# Fitting a nanobody to ferrous iron transport protein A

How can a binder grip a surface that mixes greasy side chains with both kinds of charge? This site on ferrous iron transport protein A, from a Bacillota bacterium, has hydrophobic and acidic residues on its strands and a basic loop alongside. Burying any of those charges costs water contacts that the binder must repay.

Target sequence: MNLLAAFPGKRYIVLKIKDAKVRQQANSLGIGEGEDVYCVARQKGGPVIIGSGGQLVAVGGEVARSIQIAPLRTKRK

Starting nanobody: QVQLQESGGGLVQPGGSLRLSCAASGSIFSFWRMGWYRQPPGKQREWVATITRTDDIFYADSVKGRFAISRDNAKNTVYLQMNDLKPEDTAVYYCNARYYPFSSWGQGTQVTVSS

The predicted pose of the binder on its target:
Amino acid sequence: MNLLAAFPGKRYIVLKIKDAKVRQQANSLGIGEGEDVYCVARQKGGPVIIGSGGQLVAVGGEVARSIQIAPLRTKRK
Amino acid sequence: QVQLQESGGGLVQPGGSLRLSCAASGSIFSFWRMGWYRQPPGKQREWVATITRTDDIFYADSVKGRFAISRDNAKNTVYLQMNDLKPEDTAVYYCNARYYPFSSWGQGTQVTVSS
Repeated sequence: MNLLAAFPGKRYIVLKIKDAKVRQQANSLGIGEGEDVYCVARQKGGPVIIGSGGQLVAVGGEVARSIQIAPLRTKRK
Repeated sequence: QVQLQESGGGLVQPGGSLRLSCAASGSIFSFWRMGWYRQPPGKQREWVATITRTDDIFYADSVKGRFAISRDNAKNTVYLQMNDLKPEDTAVYYCNARYYPFSSWGQGTQVTVSS
């Protein structure tokens, strides 16, 4: 799934950012392959508001669509 | 805070195998997300693998099917089994631990894949 499909209140791991330019820009904001993100809010078509490394970051819809993610479980039980 | 120490790096021929270990000390290890990253010569550090506190496992595409991450919470250790090694796997490998807002990195261990 991509970041544009993230649901508020859920955590995700970033699996892949194909475009090198997007990856470099995302890395400067603390968004990288193997990193956790928390979806705070989203608007249809973007932006997606995420928490990463203790910061809130707005990710535009086109960029969000290019970021592959997977959901993370928040608790064991 | 958790302190990390990597071991198991070395020189290996293409097609060979190595197992990296990352021993953690300090805080409660079982609540930490553990990962491996690597920095190839002259390149930026890149993600390799992650094991979550709930034992979900994720890999970068470049290592899928060749590398296996695991953890032993009783030993406070995470492992990276590297098989079918290629010259492009040559890098300094770093262990990473995360428990928001805390993050810790090891010093790194060199892996060189060369004939």

Numbering runs sequentially along each chain, without an antibody scheme. All structures and binding effects here are model predictions, not experimental findings.

## 1. R33K/T54V

The binder's Arg33, in CDR1, hydrogen-bonds to the target's Gly34 backbone and pairs with its Asp36. Thr54, in CDR2, lies along target Arg73, Lys75 and Arg76. Would R33K/T54V be a gain or a loss for binding?

A predicted gain, making this the current lead. Lys33 keeps the salt bridge and rests against Asp36, while Val54 preserves threonine's contacts. Valine may suit the hydrocarbon stems of those basic residues, though either edit could be responsible.

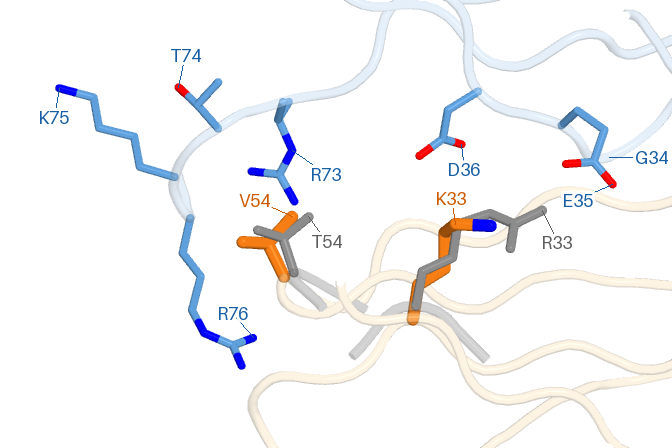
R33K/T54V beside target Gly34 to Asp36 and Arg73 to Arg76, with old side chains gray, new ones orange and target residues blue. Only one of the repeated predictions is pictured each time, with dashes for its possible hydrogen bonds; some don't hold up in repeat predictions, and the text doesn't count them.

## 2. T50I

Thr50, in the binder's CDR2, sits against target Ile13. Would you expect T50I to loosen the hold?

Yes, the predicted hold loosens greatly. Ile50 reaches target Gly34 as well as Ile13, but binder Val54 loses a backbone hydrogen bond and Asp61 its packing on target Lys16. The extra bulk may wedge the surfaces apart.

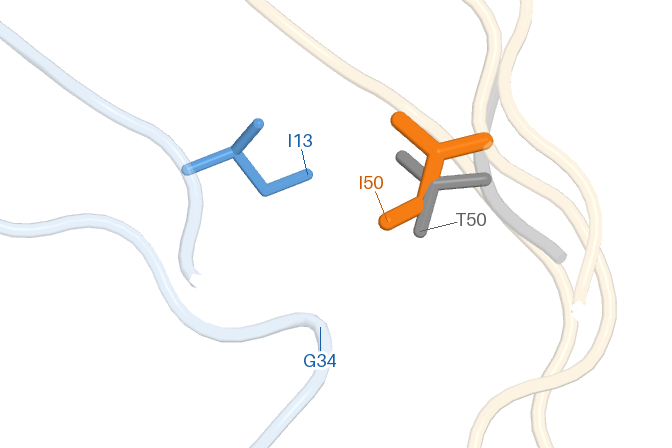
T50I with target Ile13 and Gly34.

## 3. R53N/D55W

In CDR2, binder Arg53 only grazes target Thr74 and Arg76, and Asp55 has no steady partner. Does R53N/D55W retain less affinity than the current lead?

Yes, it is predicted to retain less. Neither new residue finds a lasting contact, so the contacts explain little. Losing an acid near a basic loop may contribute.

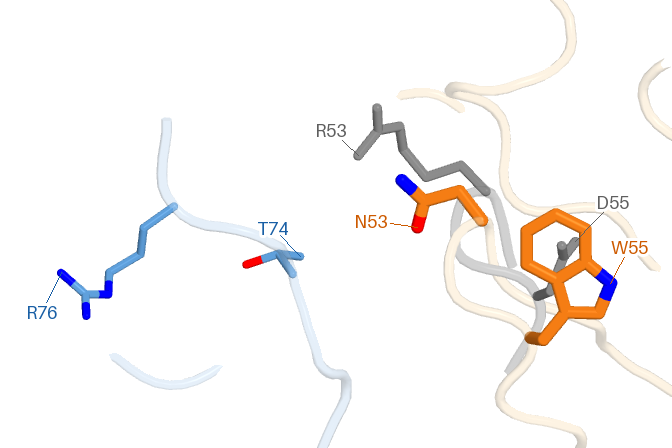
R53N/D55W with target Thr74 and Arg76.

## 4. R53D/Y99D

The binder's Arg53 still skims the target loop, while Tyr99, in CDR3, holds nothing steadily. In your opinion, does R53D/Y99D push affinity up or down?

Up, by prediction, and both edits join the current lead. Asp53 hydrogen-bonds to target Thr74 and the Lys75 backbone, and Asp99 forms a salt bridge with target Arg76. Both acids plausibly complement the positive loop.

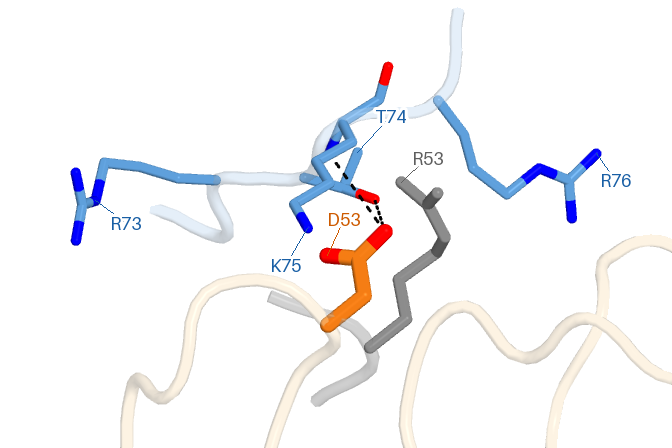
R53D with target Arg73 to Arg76.

## 5. D56Y/F58Q

In CDR2, binder Asp56 pairs with target Arg73, and Phe58 covers target Ile13 and Leu15. Is D56Y/F58Q a gain or a loss?

A large predicted loss. The variant has no reliable bound arrangement, so its contacts cannot be read. Giving up a salt bridge and a hydrophobic cover together may be too costly.

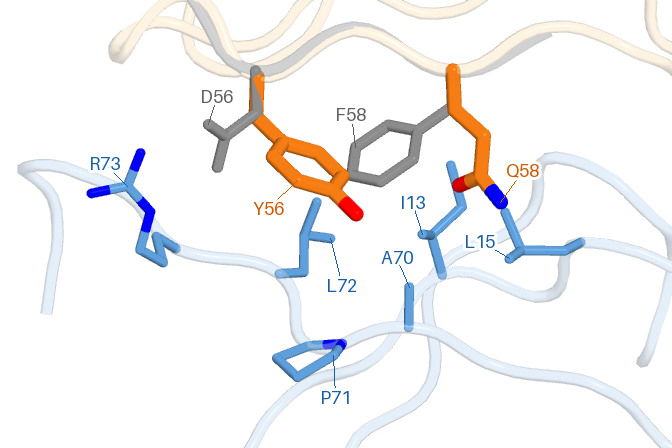
D56Y/F58Q laid onto the earlier design's pose, with target Ile13, Leu15 and Ala70 to Arg73.

## 6. D99Y/Y100M

In CDR3, binder Asp99 pairs with target Arg76, while Tyr100 brushes target Arg11, Asp36, Gly54 and Arg76. Should D99Y/Y100M loosen the grip?

Yes, it loosens in the model. Tyr99 merely grazes target Lys77, Met100 grazes Arg11, and binder Trp32 loses packing. The missing salt bridge is a likely cause.

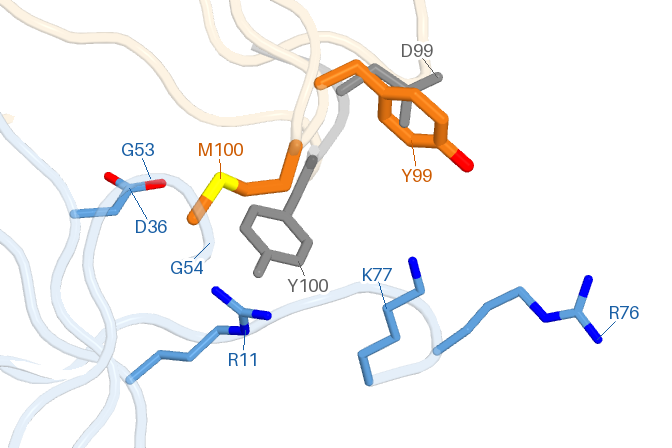
D99Y/Y100M with target Arg11, Asp36, Gly53, Gly54, Arg76 and Lys77.

## 7. F29S/D56Q

Binder Phe29, in CDR1, has no steady target contact, and Asp56 pairs with target Arg73. Does F29S/D56Q retain less affinity?

No, it is predicted to hold more and becomes the current lead. Gln56 lies against Arg73 and hydrogen-bonds to the target backbone at Pro71 and Arg73; binder Thr52 also bonds to the Arg73 backbone. These bonds may outweigh the lost charge pair. Ser29 stays uninvolved, though an indirect effect is possible.

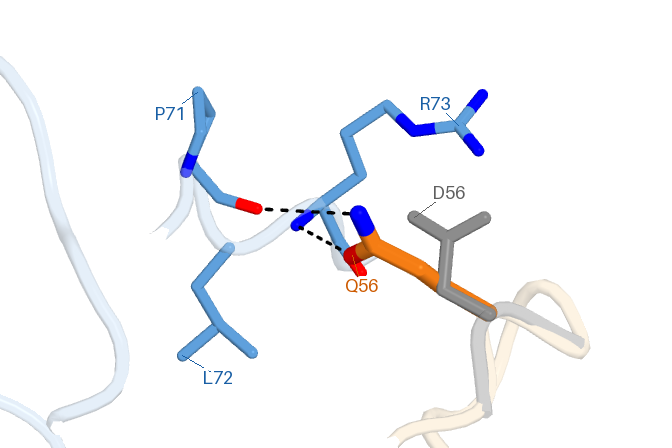
D56Q with target Pro71, Leu72 and Arg73.

## 8. Y100W

The binder's Tyr100 now hydrogen-bonds to the backbone of target Gly54. Which way would you say Y100W pushes affinity?

Neither way, the prediction suggests, so tyrosine stays. Trp100 only brushes target Arg11, Asp36 and Gly54. The tyrosine's hydrogen bond appears to be worth little.

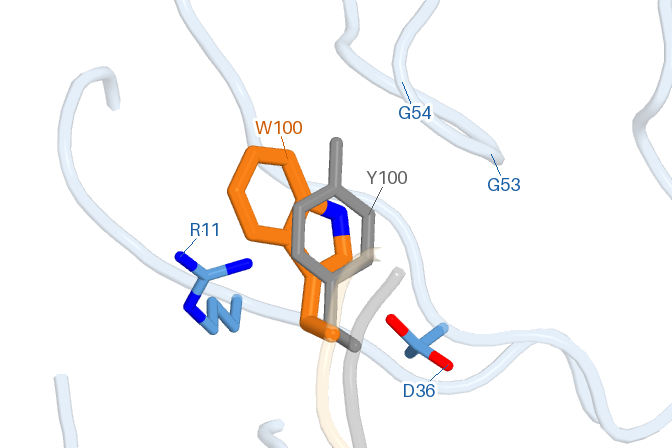
Y100W with target Arg11, Asp36, Gly53 and Gly54.

## 9. K33T/D99W

Binder Lys33 pairs with target Asp36, bonds to the Gly34 backbone and touches Leu72. Asp99 pairs with target Arg76. Would K33T/D99W be a gain or a loss?

A predicted loss. Thr33 scarcely reaches Asp36, and Trp99 finds no steady partner. Both salt bridges go, as does the bond from binder Tyr37 to target Glu35, and new packing elsewhere apparently cannot compensate.

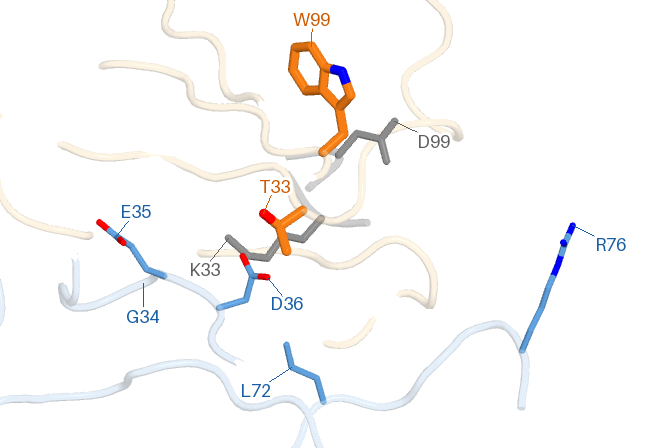
K33T/D99W with target Gly34 to Asp36, Leu72 and Arg76.

## 10. K33R/D53E

Binder Lys33 engages target Gly34, Asp36 and Leu72, while Asp53 nestles against target Thr74 and Lys75. Would you expect K33R/D53E to loosen the hold?

Yes, the computed hold loosens, although both charges are conserved. Arg33 keeps the salt bridge but misses the Gly34 backbone, and Glu53 hardly meets Thr74. Side-chain length probably matters at one position or both.

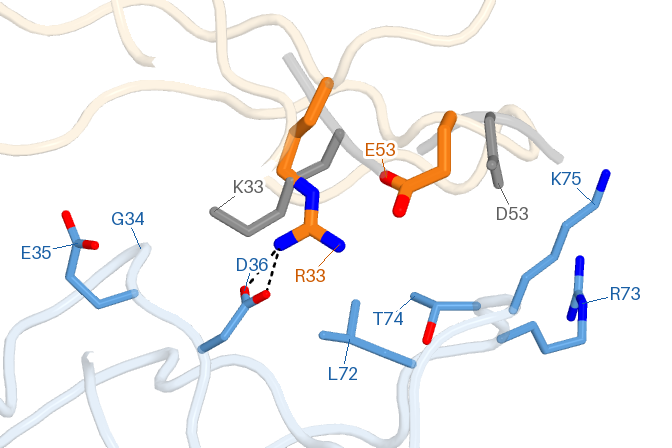
K33R/D53E with target Gly34 to Asp36 and Leu72 to Lys75.

## 11. R98K/Y100V

In CDR3, binder Arg98 rests on and pairs with target Asp36, and Tyr100 bonds to the target's Gly54 backbone. Does R98K/Y100V retain less affinity?

No, predicted affinity is about the same, and the current lead stands. Lys98 preserves the salt bridge, while Val100 just grazes target Arg76. Either base seems to serve at 98, and 100 again looks tolerant.

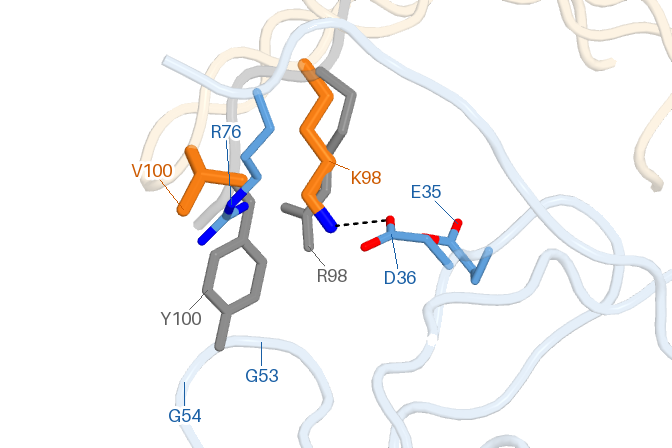
R98K/Y100V with target Glu35, Asp36, Gly53, Gly54 and Arg76.

## 12. W32L

Trp32, in the binder's CDR1, leans on target Arg11, Thr74 and Arg76. Do you think W32L pushes affinity up or down?

Up, in the model, giving a new current lead. Leu32 fits among target Arg11, Asp36, Leu72 and Thr74, and binder Asp53 regains its hydrogen bond to Thr74. The smaller hydrophobic side chain probably seats better and lets its neighbors settle.

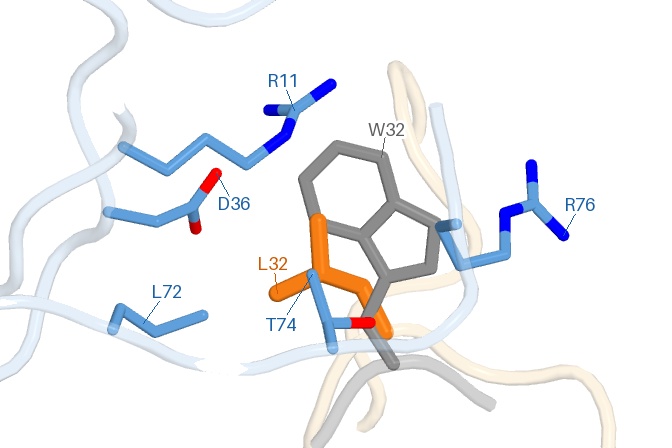
W32L with target Arg11, Asp36, Leu72, Thr74 and Arg76.

## 13. D53H/Q56T

Binder Asp53 hydrogen-bonds to target Thr74 and Lys75, and Gln56 to the backbone of target Pro71 and Arg73. Is D53H/Q56T a gain or a loss?

A large predicted loss. His53 only rests on Thr74, and Thr56 bonds to Arg73 but abandons the backbone. Binder Thr52 and Asp99 also lose their holds on the loop, suggesting that these contacts support one another.

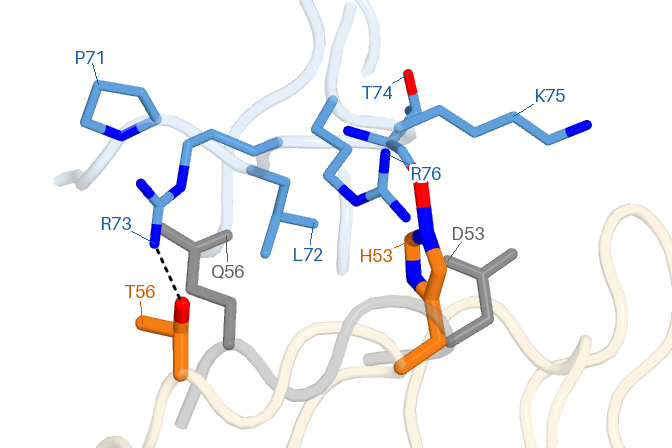
D53H/Q56T with target Pro71 to Arg76.

## 14. F58L/R98L

Binder Phe58 covers target Ile13 and Leu15, and Arg98 pairs with target Asp36. Should F58L/R98L loosen the grip?

Yes, the modelled grip loosens. Leu58 reaches only Ile13, Leu98 scarcely touches Asp36, and binder Leu32 loses much of its packing. Reduced hydrophobic cover, the lost charge, or both may be responsible.

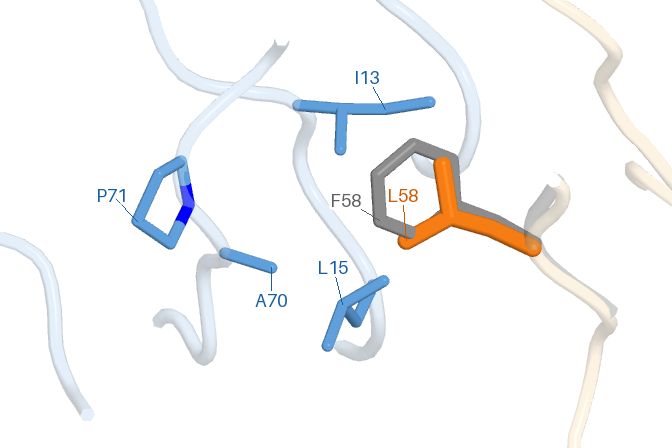
F58L with target Ile13, Leu15, Ala70 and Pro71.

## 15. L32D/V54F

Binder Leu32 sits among target Arg11, Asp36, Leu72 and Thr74, while Val54 lies along target Arg73 to Lys75. Does L32D/V54F retain less affinity?

Yes, far less by prediction. Asp32 leaves its niche and grazes target Lys75, perhaps because an acid suits neither Leu72 nor Asp36. Phe54 keeps valine's partners, but binder Thr52 and Asp53 lose hydrogen bonds, so crowding may contribute.

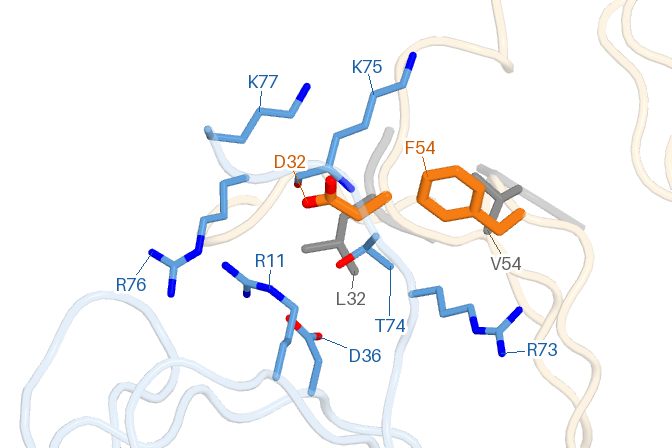
L32D/V54F with target Arg11, Asp36 and Arg73 to Lys77.

## 16. T52S

Thr52, in the binder's CDR2, touches target Leu72 and bonds to the Arg73 backbone. What is your view: does T52S push affinity up or down?

Predicted affinity hardly moves, and threonine stays. Ser52 keeps the hydrogen bond, and binder Phe58 picks up the Leu72 contact. The hydroxyl seems to matter more than the methyl.

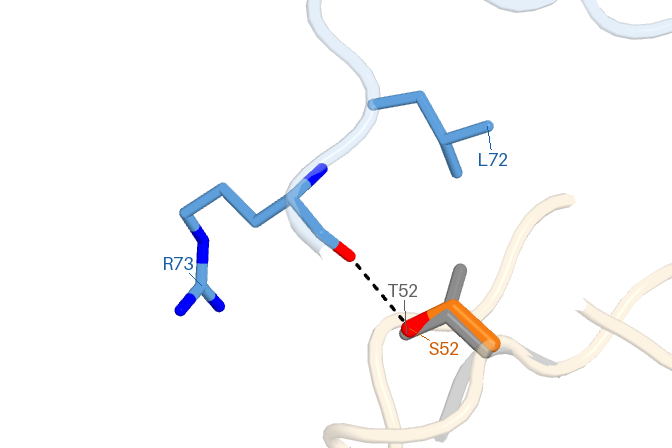
T52S with target Leu72 and Arg73.

## 17. L32S/V54T

The binder's Leu32 fills the niche beside target Leu72, and Val54 lines target Arg73 to Lys75. Would L32S/V54T be a gain or a loss?

A predicted loss. Ser32 has no steady contact. Thr54 gains a backbone hydrogen bond to Arg73 but leaves Thr74, and binder Thr52 and Asp53 lose bonds. The emptied niche is a plausible cause, though the edits cannot be separated.

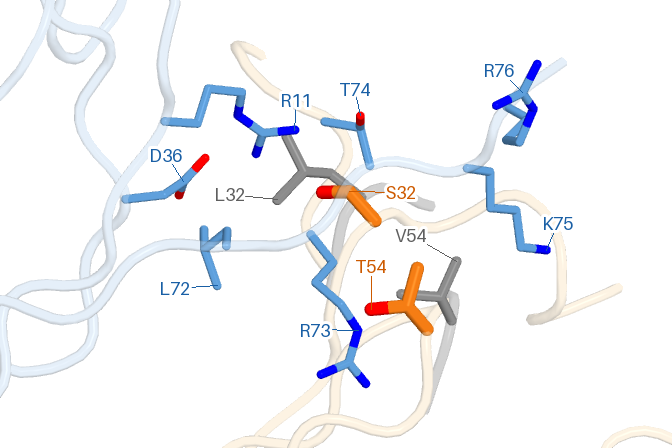
L32S/V54T with target Arg11, Asp36 and Leu72 to Arg76.

## What this target wants

The best design is variant 12, carrying F29S/W32L/R33K/R53D/T54V/D56Q/Y99D. It is predicted to bind far better than the start, with a confidently modelled interface.

Final sequence: QVQLQESGGGLVQPGGSLRLSCAASGSISSFLKMGWYRQPPGKQREWVATITDVDQIFYADSVKGRFAISRDNAKNTVYLQMNDLKPEDTAVYYCNARDYPFSSWGQGTQVTVSS

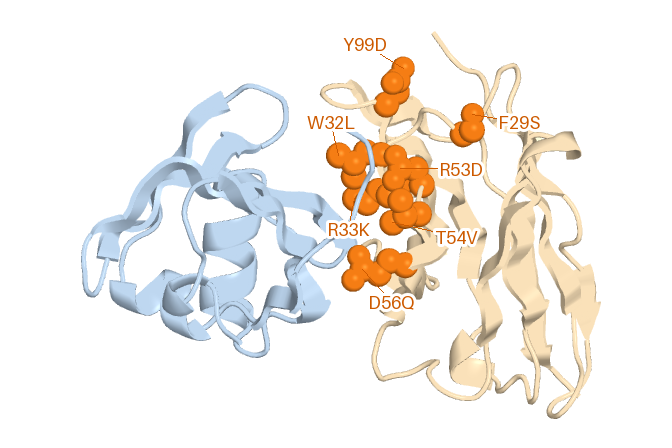
The final complex, with the target pale blue, the binder pale orange and side chains that differ from the start as orange spheres.

Along the target's basic loop, the predictions favor a binder with a small hydroxyl side chain at 52, aspartate at 53, valine at 54 and glutamine at 56, the polar ones bonding to the target backbone. Binder Asp99 supplies a partner for target Arg76. Facing target Asp36, they favor lysine at 33 and either lysine or arginine at 98.

For packing, they favor leucine at 32, and threonine at 50 with phenylalanine at 58 over the target's Ile13 and Leu15 patch. Binder framework residues Tyr37, Trp47 and Asp61, never edited, hold target Glu35, Leu15 and Lys16 respectively. Position 100 appears forgiving.

The predictions argue against extra bulk at 50, small polar residues at 32, longer replacements for Asp53, and removing the charges at 33, 98 or 99. Most of these preferences come from paired edits, so they are less certain than those for Leu32 over tryptophan and Thr50 over isoleucine.